Student: The target is a bacterial endonuclease: MSWFVYILECRNQSLYTGMTNDLEKRVNLHRNGKAAAYTRSFGVTGLVYSEACATKSKALKREAQIKK

The starting nanobody, numbered sequentially along its chain, is: QVQLQESGGGLVQAGGSLRLSCAASGSLSNVLAYGWYRQAPGKEREFVATIASSGSTNYADSVKGRFTISRDNAKNTVYLQMNSLKPEDTAVYYCAVFLLRDDDGYHLERYWGQGTQVTVSS

The predicted pose of the binder on its target:
Amino acid sequence: MSWFVYILECRNQSLYTGMTNDLEKRVNLHRNGKAAAYTRSFGVTGLVYSEACATKSKALKREAQIKK
Amino acid sequence: QVQLQESGGGLVQAGGSLRLSCAASGSLSNVLAYGWYRQAPGKEREFVATIASSGSTNYADSVKGRFTISRDNAKNTVYLQMNSLKPEDTAVYYCAVFLLRDDDGYHLERYWGQGTQVTVSS
């Protein structure tokens, strides 16, 4: 099972970083305002980056590095 | 430290094509992706396309099938091929680079070029 770290562009020109084991499903939830308050409030304009990680632990570490 | 220089903009009739270029220089370590954004007058800047260091690409829905992002690894240059242009594609187009800096702890930075005007007449 692959894990992904991803970055979304929001309508207020901000970036949202997250992680998931099902990238397409999670991005669709964000687009529909059903994933996080931040992306619901500002709206998602696109998926601008993603990378695969072999484990959940590696994805969590990578997400934390990008979010800072 | 990071410089991005766009070129290739201009005036084109609807249905036409343009190819934008972006030359990147300076402190380019830990590049996650290059991208193109655009801003029409009176509107907020919007995402157009990205190409990750892995070669993976992502596009805004409004440009899928018409625009192609690519890069030349040897020249640190990113391209945007724009086909089937529409008047609503009229905007200033900006090159961007996403860097993961580790000079004060990890953090994501996004750098911008100066922009190049694309005008699509009906």

Tutor: Every structure and binding effect discussed here is predicted by computation, not measured.

Student: What does L100W in the nanobody's CDR3 do?

Tutor: Predicted affinity decreases sharply. Leu100 rests against Gln65 and Ile66 on a target helix, and with tryptophan the model cannot place the nanobody reliably. The large, rigid ring may not fit there.

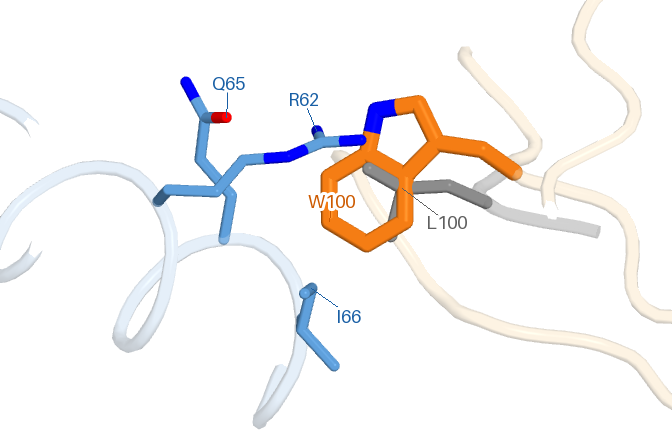
L100W near the target's Arg62, Gln65 and Ile66, with the old side chain gray, the new one orange and target residues blue. Each close-up shows one of several predicted models, with close polar atoms joined by dashes; some don't hold up in repeat predictions, and the text doesn't count them.

Student: What about T50Y with N58Y, both in CDR2?

Tutor: This mutant is much less likely to bind, by the model. In the baseline, Thr50 touches the target's Val48 and hydrogen-bonds to its backbone, while Asn58 meets neighboring Leu47. The tyrosines yield no dependable complex. Either could be crowding this target strand.

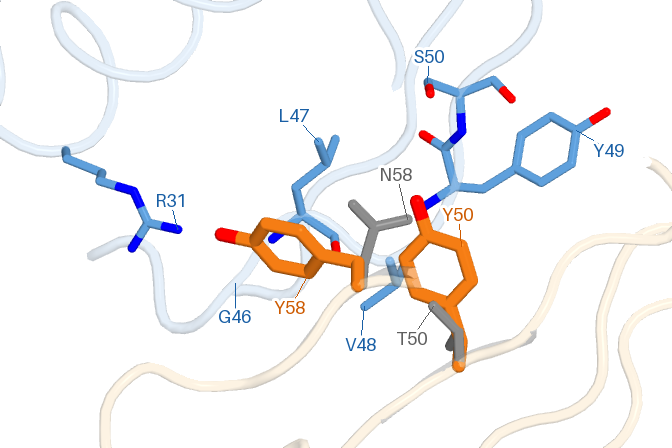
T50Y and N58Y, laid onto the baseline's pose, beside target residues Gly46 to Ser50.

Student: And L32M in CDR1, together with L100M?

Tutor: The calculation disfavors the pair. Leu32 lies against the target's Tyr49 and Ile66, and Leu100 shares that isoleucine. With methionines, the binding position becomes uncertain. They are hydrophobic too, so leucine's branched, less flexible shape may matter at one or both sites.

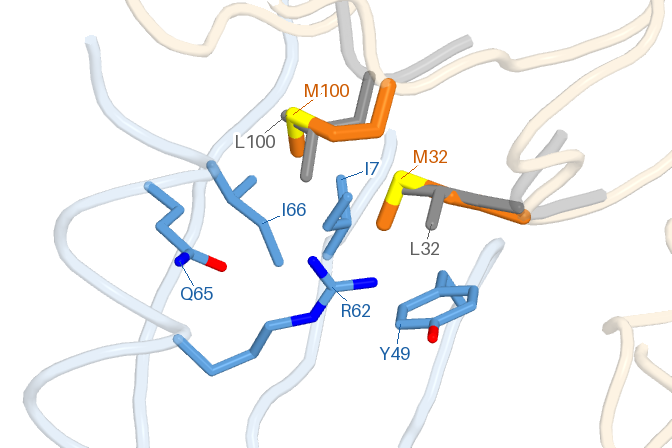
L32M and L100M near the target's Tyr49, Gln65 and Ile66.

Student: How do F98V and D104G in CDR3 fare?

Tutor: They are predicted to boost binding, and this mutant becomes the baseline. Phe98 reaches the target's Leu15 and Val48, whereas valine keeps only Leu15. Residue 104 has no lasting contact either way. Thr50 gains a hydrogen bond to the backbone of the target's Leu47, Leu108 reaches its Ile7, and Phe47 leaves its Val48. A smaller side chain may let the surfaces settle, or glycine may relax the loop; the effects cannot be separated.

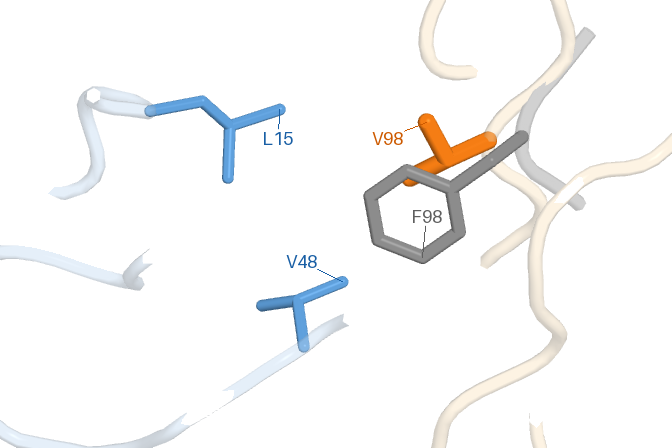
F98V beside the target's Leu15 and Val48.

Student: What happens with A33F in CDR1?

Tutor: Predicted affinity increases, so the change is carried forward. Alanine touches only the target's Tyr49, but phenylalanine spans Val48 as well. The nanobody's Phe47 returns to Val48, although the contacts just gained by Thr50 and Leu108 disappear. The ring probably covers this hydrophobic stretch of strand more fully.

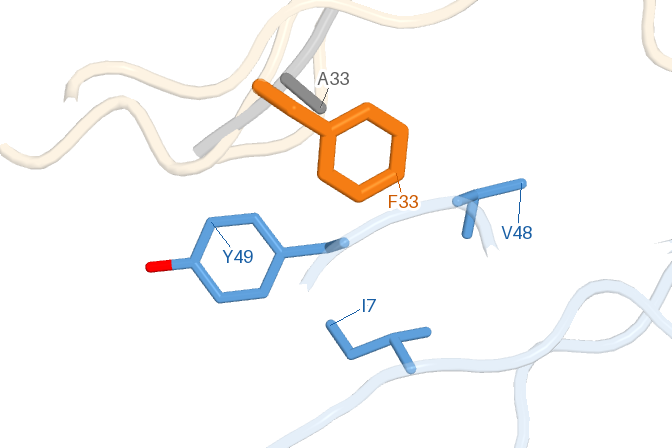
A33F with the target's Ile7, Val48 and Tyr49.

Student: Suppose CDR3 takes G105S and R110S.

Tutor: That makes a poorer predicted binder. Arg110 forms a salt bridge with the target's Glu9, hydrogen-bonds to its Gln13 backbone and leans on its Leu15. Short, uncharged serine does none of this. Gly105 only grazes the target's Lys68, and its replacement makes no lasting contact. The nanobody's Phe47 picks up Glu9, but losing arginine probably outweighs that.

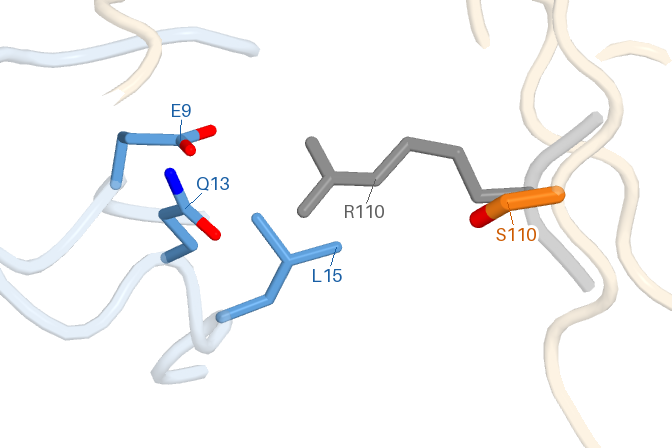
R110S near the target's Glu9, Gln13 and Leu15.

Student: What does T50F do alone?

Tutor: It is strongly disfavored by the calculation. The ring touches the target's Val48, Tyr49 and Ser50, but cannot make threonine's backbone hydrogen bond. The framework contacts shift too: Tyr37 trades the target's Glu9, hydrogen bond included, for Val48, Phe47 leaves the target's Gly46, and Arg45 gains a salt bridge to Glu9. Position 50 seems to need a small polar residue, which could also explain the double tyrosine mutant.

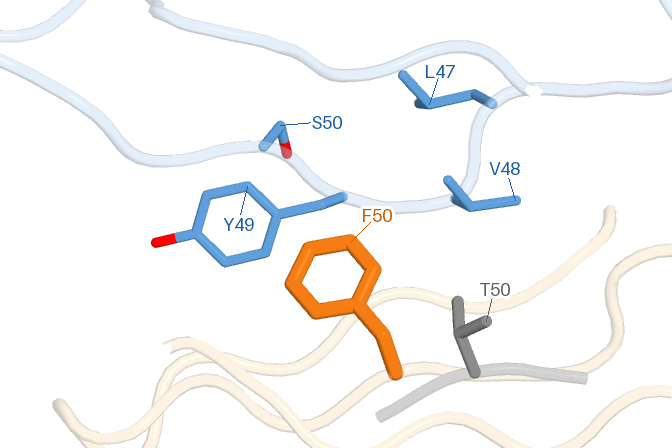
T50F against target residues Leu47 to Ser50.

Student: How about L32D with L100K?

Tutor: Binding becomes far less likely, by the model, and no trustworthy arrangement emerges. Both leucines cover the target's Ile66. Charged groups there would presumably give up surrounding water for little return.

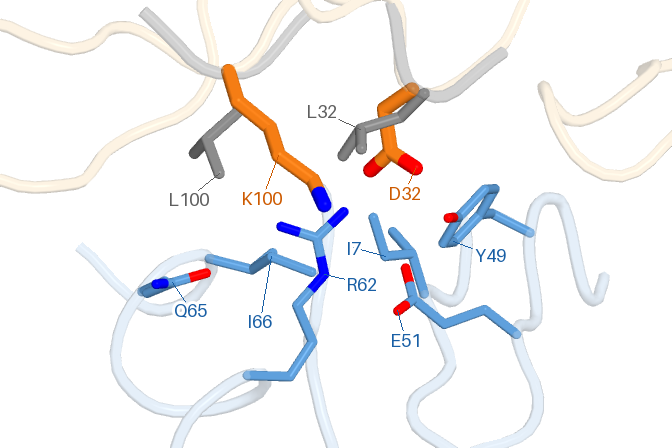
L32D and L100K, laid onto the baseline's pose, near the target's Tyr49, Arg62, Gln65 and Ile66.

Student: What is the result of F33I?

Tutor: A large decrease in predicted affinity. Isoleucine touches the target's Val48 and Tyr49 just as phenylalanine does, so the contacts alone do not explain it. Perhaps a branched chain fits where the flat ring sits only awkwardly.

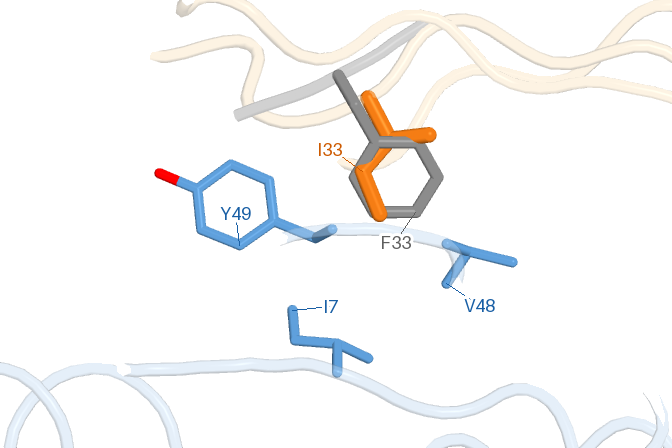
F33I with the target's Ile7, Val48 and Tyr49.

Student: And L32Y combined with A52V in CDR2?

Tutor: The mutant is a much poorer predicted binder. Tyr32 retains leucine's contacts with the target's Tyr49 and Ile66 and adds a hydrogen bond to its Arg62. Val52 meets the same Tyr49, as alanine does. No lost contact accounts for the result, though extra bulk on either side of that tyrosine might strain the fit.

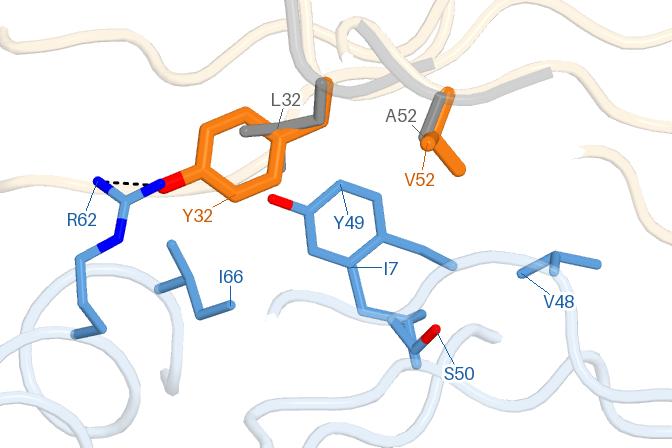
L32Y and A52V around the target's Tyr49, Arg62 and Ile66.

Student: What do V98E and Y106H do in CDR3?

Tutor: They are predicted to diminish binding greatly. Glu98 still touches the target's Leu15, and His106, like tyrosine, touches its Gln65, but Arg110 loses its hydrogen bond to the target's Gln13 backbone. A carboxylate against leucine is a plausible cause, although histidine may contribute.

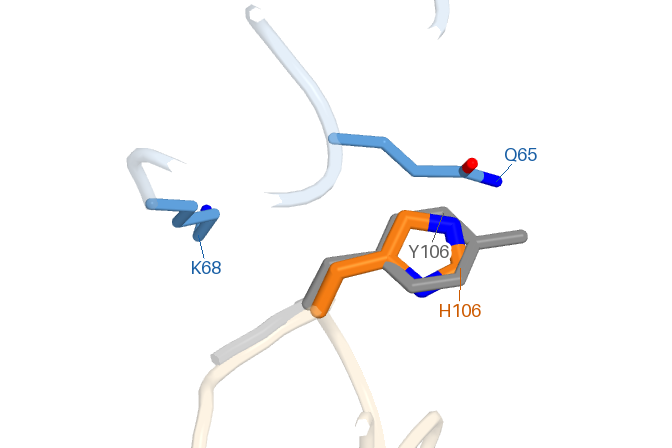
Y106H beside the target's Gln65 and Lys68.

Student: What about L32R with L100D?

Tutor: The calculation heavily disfavors them. Arg32 keeps leucine's partners, hydrogen-bonds to the target's Tyr49 and forms a salt bridge with its Glu51, but also approaches the like charge of its Arg62. Asp100 lets go of the target's Gln65 and Ile66. The new polar bonds apparently cannot offset the repulsion, the lost packing, or both.

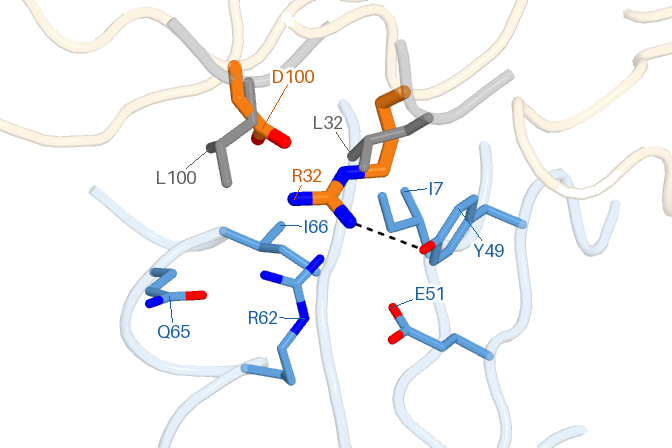
L32R and L100D near the target's Tyr49, Glu51, Arg62, Gln65 and Ile66.

Student: How does F33L compare with the baseline?

Tutor: Predicted affinity decreases steeply. Leucine still reaches the target's Val48 and Tyr49, so, as with isoleucine, the partners give no explanation. Together these mutants suggest that the aromatic shape matters beyond simple hydrophobicity.

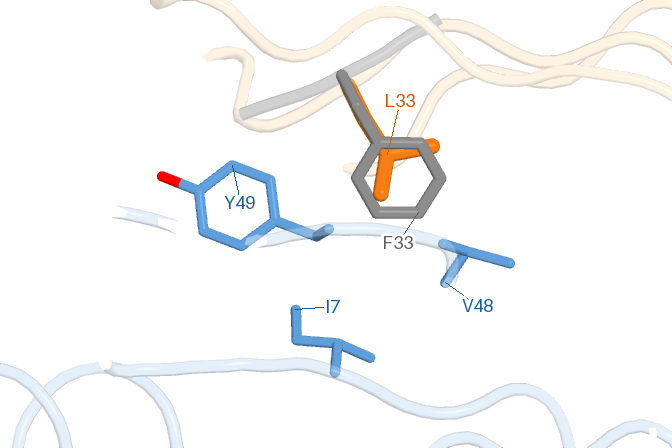
F33L with the target's Ile7, Val48 and Tyr49.

Student: And L108V in CDR3?

Tutor: Predicted binding is essentially unchanged, and the baseline keeps leucine. Both side chains rest on the target's Ile66, so a slightly shorter hydrophobic residue seems sufficient.

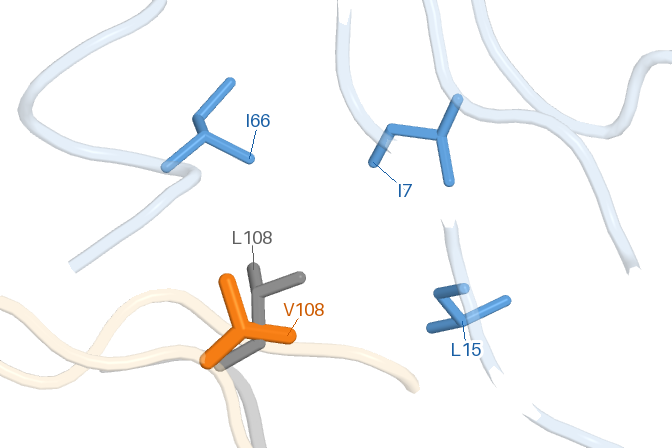
L108V near the target's Ile7, Leu15 and Ile66.

Student: What comes of L32D with A52L?

Tutor: By the model, this mutant is far less likely to bind. Leu32 and Ala52 both touch the target's Tyr49, and after the changes the model finds no convincing placement. Aspartate puts charge on a hydrophobic patch, while leucine may overfill alanine's space. Either might be responsible.

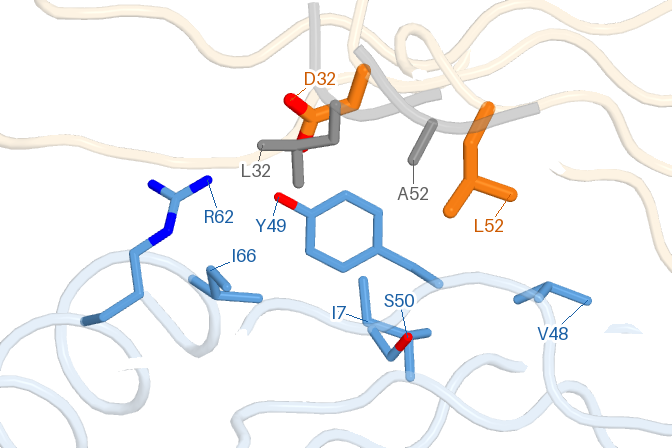
L32D and A52L around the target's Tyr49 and Ile66.

Student: What if F33L is paired with Y106R?

Tutor: The result is a poorer predicted binder than the baseline. Leu33 retains the target's Val48 and Tyr49, and Arg106 takes over tyrosine's contact with its Gln65. The drop is milder than with F33L alone, so arginine may compensate somewhat, though the contacts do not show how.

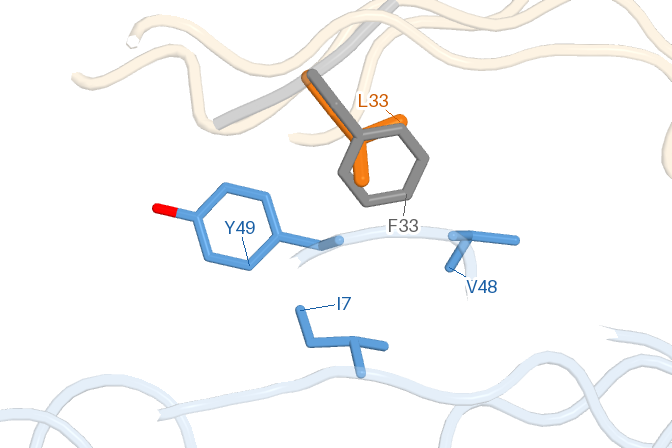
F33L, from the paired mutant, beside the target's Val48 and Tyr49.

Student: And N58Y with Y106G?

Tutor: This pair is favored by the calculation and becomes the baseline. Where Asn58 touches only the target's Leu47, Tyr58 lies along Leu47, Val48 and Tyr49 and hydrogen-bonds to both the backbone and side chain of its Ser50. Gly106 gives up the target's Gln65 and just brushes its Lys68, while Phe47 gains contact with its Glu9. Tyrosine's ring and hydroxyl plausibly drive the gain, but neither change is isolated. Thr50 is intact here, which again points to T50Y as the problem in the double tyrosine mutant.

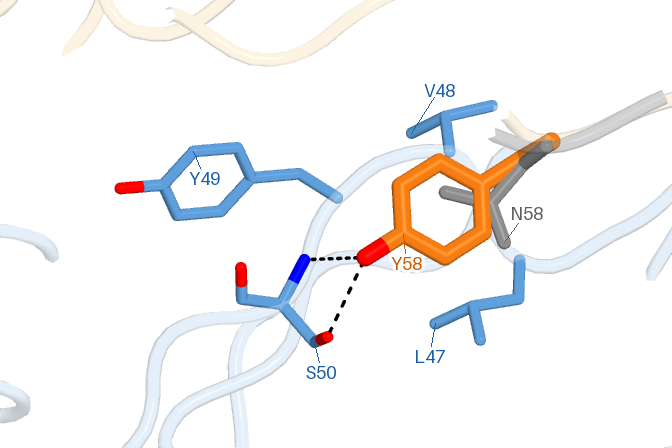
N58Y along the target's Leu47, Val48, Tyr49 and Ser50.

Student: Which design is best overall?

Tutor: The one carrying A33F, N58Y, F98V, D104G and Y106G. It is a far better predicted binder than the start, and its interface is modelled with confidence.

Its sequence is: QVQLQESGGGLVQAGGSLRLSCAASGSLSNVLFYGWYRQAPGKEREFVATIASSGSTYYADSVKGRFTISRDNAKNTVYLQMNSLKPEDTAVYYCAVVLLRDDGGGHLERYWGQGTQVTVSS

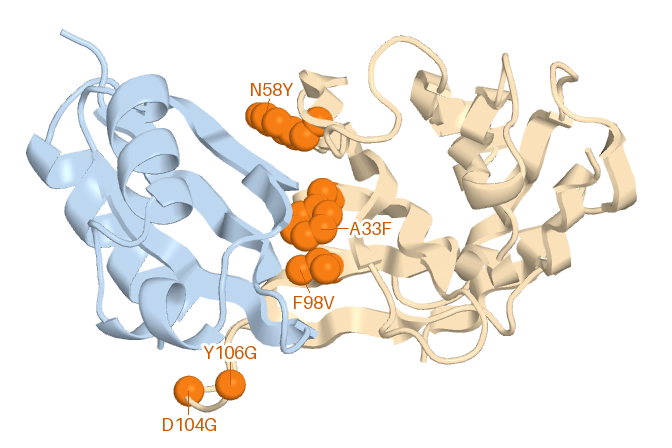
The final complex, with the target pale blue, the nanobody pale orange and side chains that differ from the start as orange spheres.

Student: What does this target want from a binder?

Tutor: The predictions favor close coverage of the target strand from Gly46 to Ser50. On the nanobody, that means an aromatic ring at 33, a small hydrogen-bonding threonine at 50 and probably tyrosine at 58, supported by Leu32, Phe47 and Ala52.

The target's helix around Ile66 suits medium-sized hydrophobic residues: leucine at nanobody position 100, and leucine or valine at 108. Its Leu15 accepts a compact valine at 98. Charge appears useful at the target's Glu9, which pairs with the nanobody's Arg110 and hydrogen-bonds to its Tyr37. Glycine is tolerated at nanobody positions 104 and 106.

The calculations argue against rings at 50, tryptophan at 100, and leucine or isoleucine at 33. Less certainly, because those changes come in pairs, they discourage charge at 32, 98 or 100, extra bulk at 32 or 52, and removing Arg110. Added hydrogen bonds or salt bridges do not ensure higher predicted affinity when the surrounding fit is poor.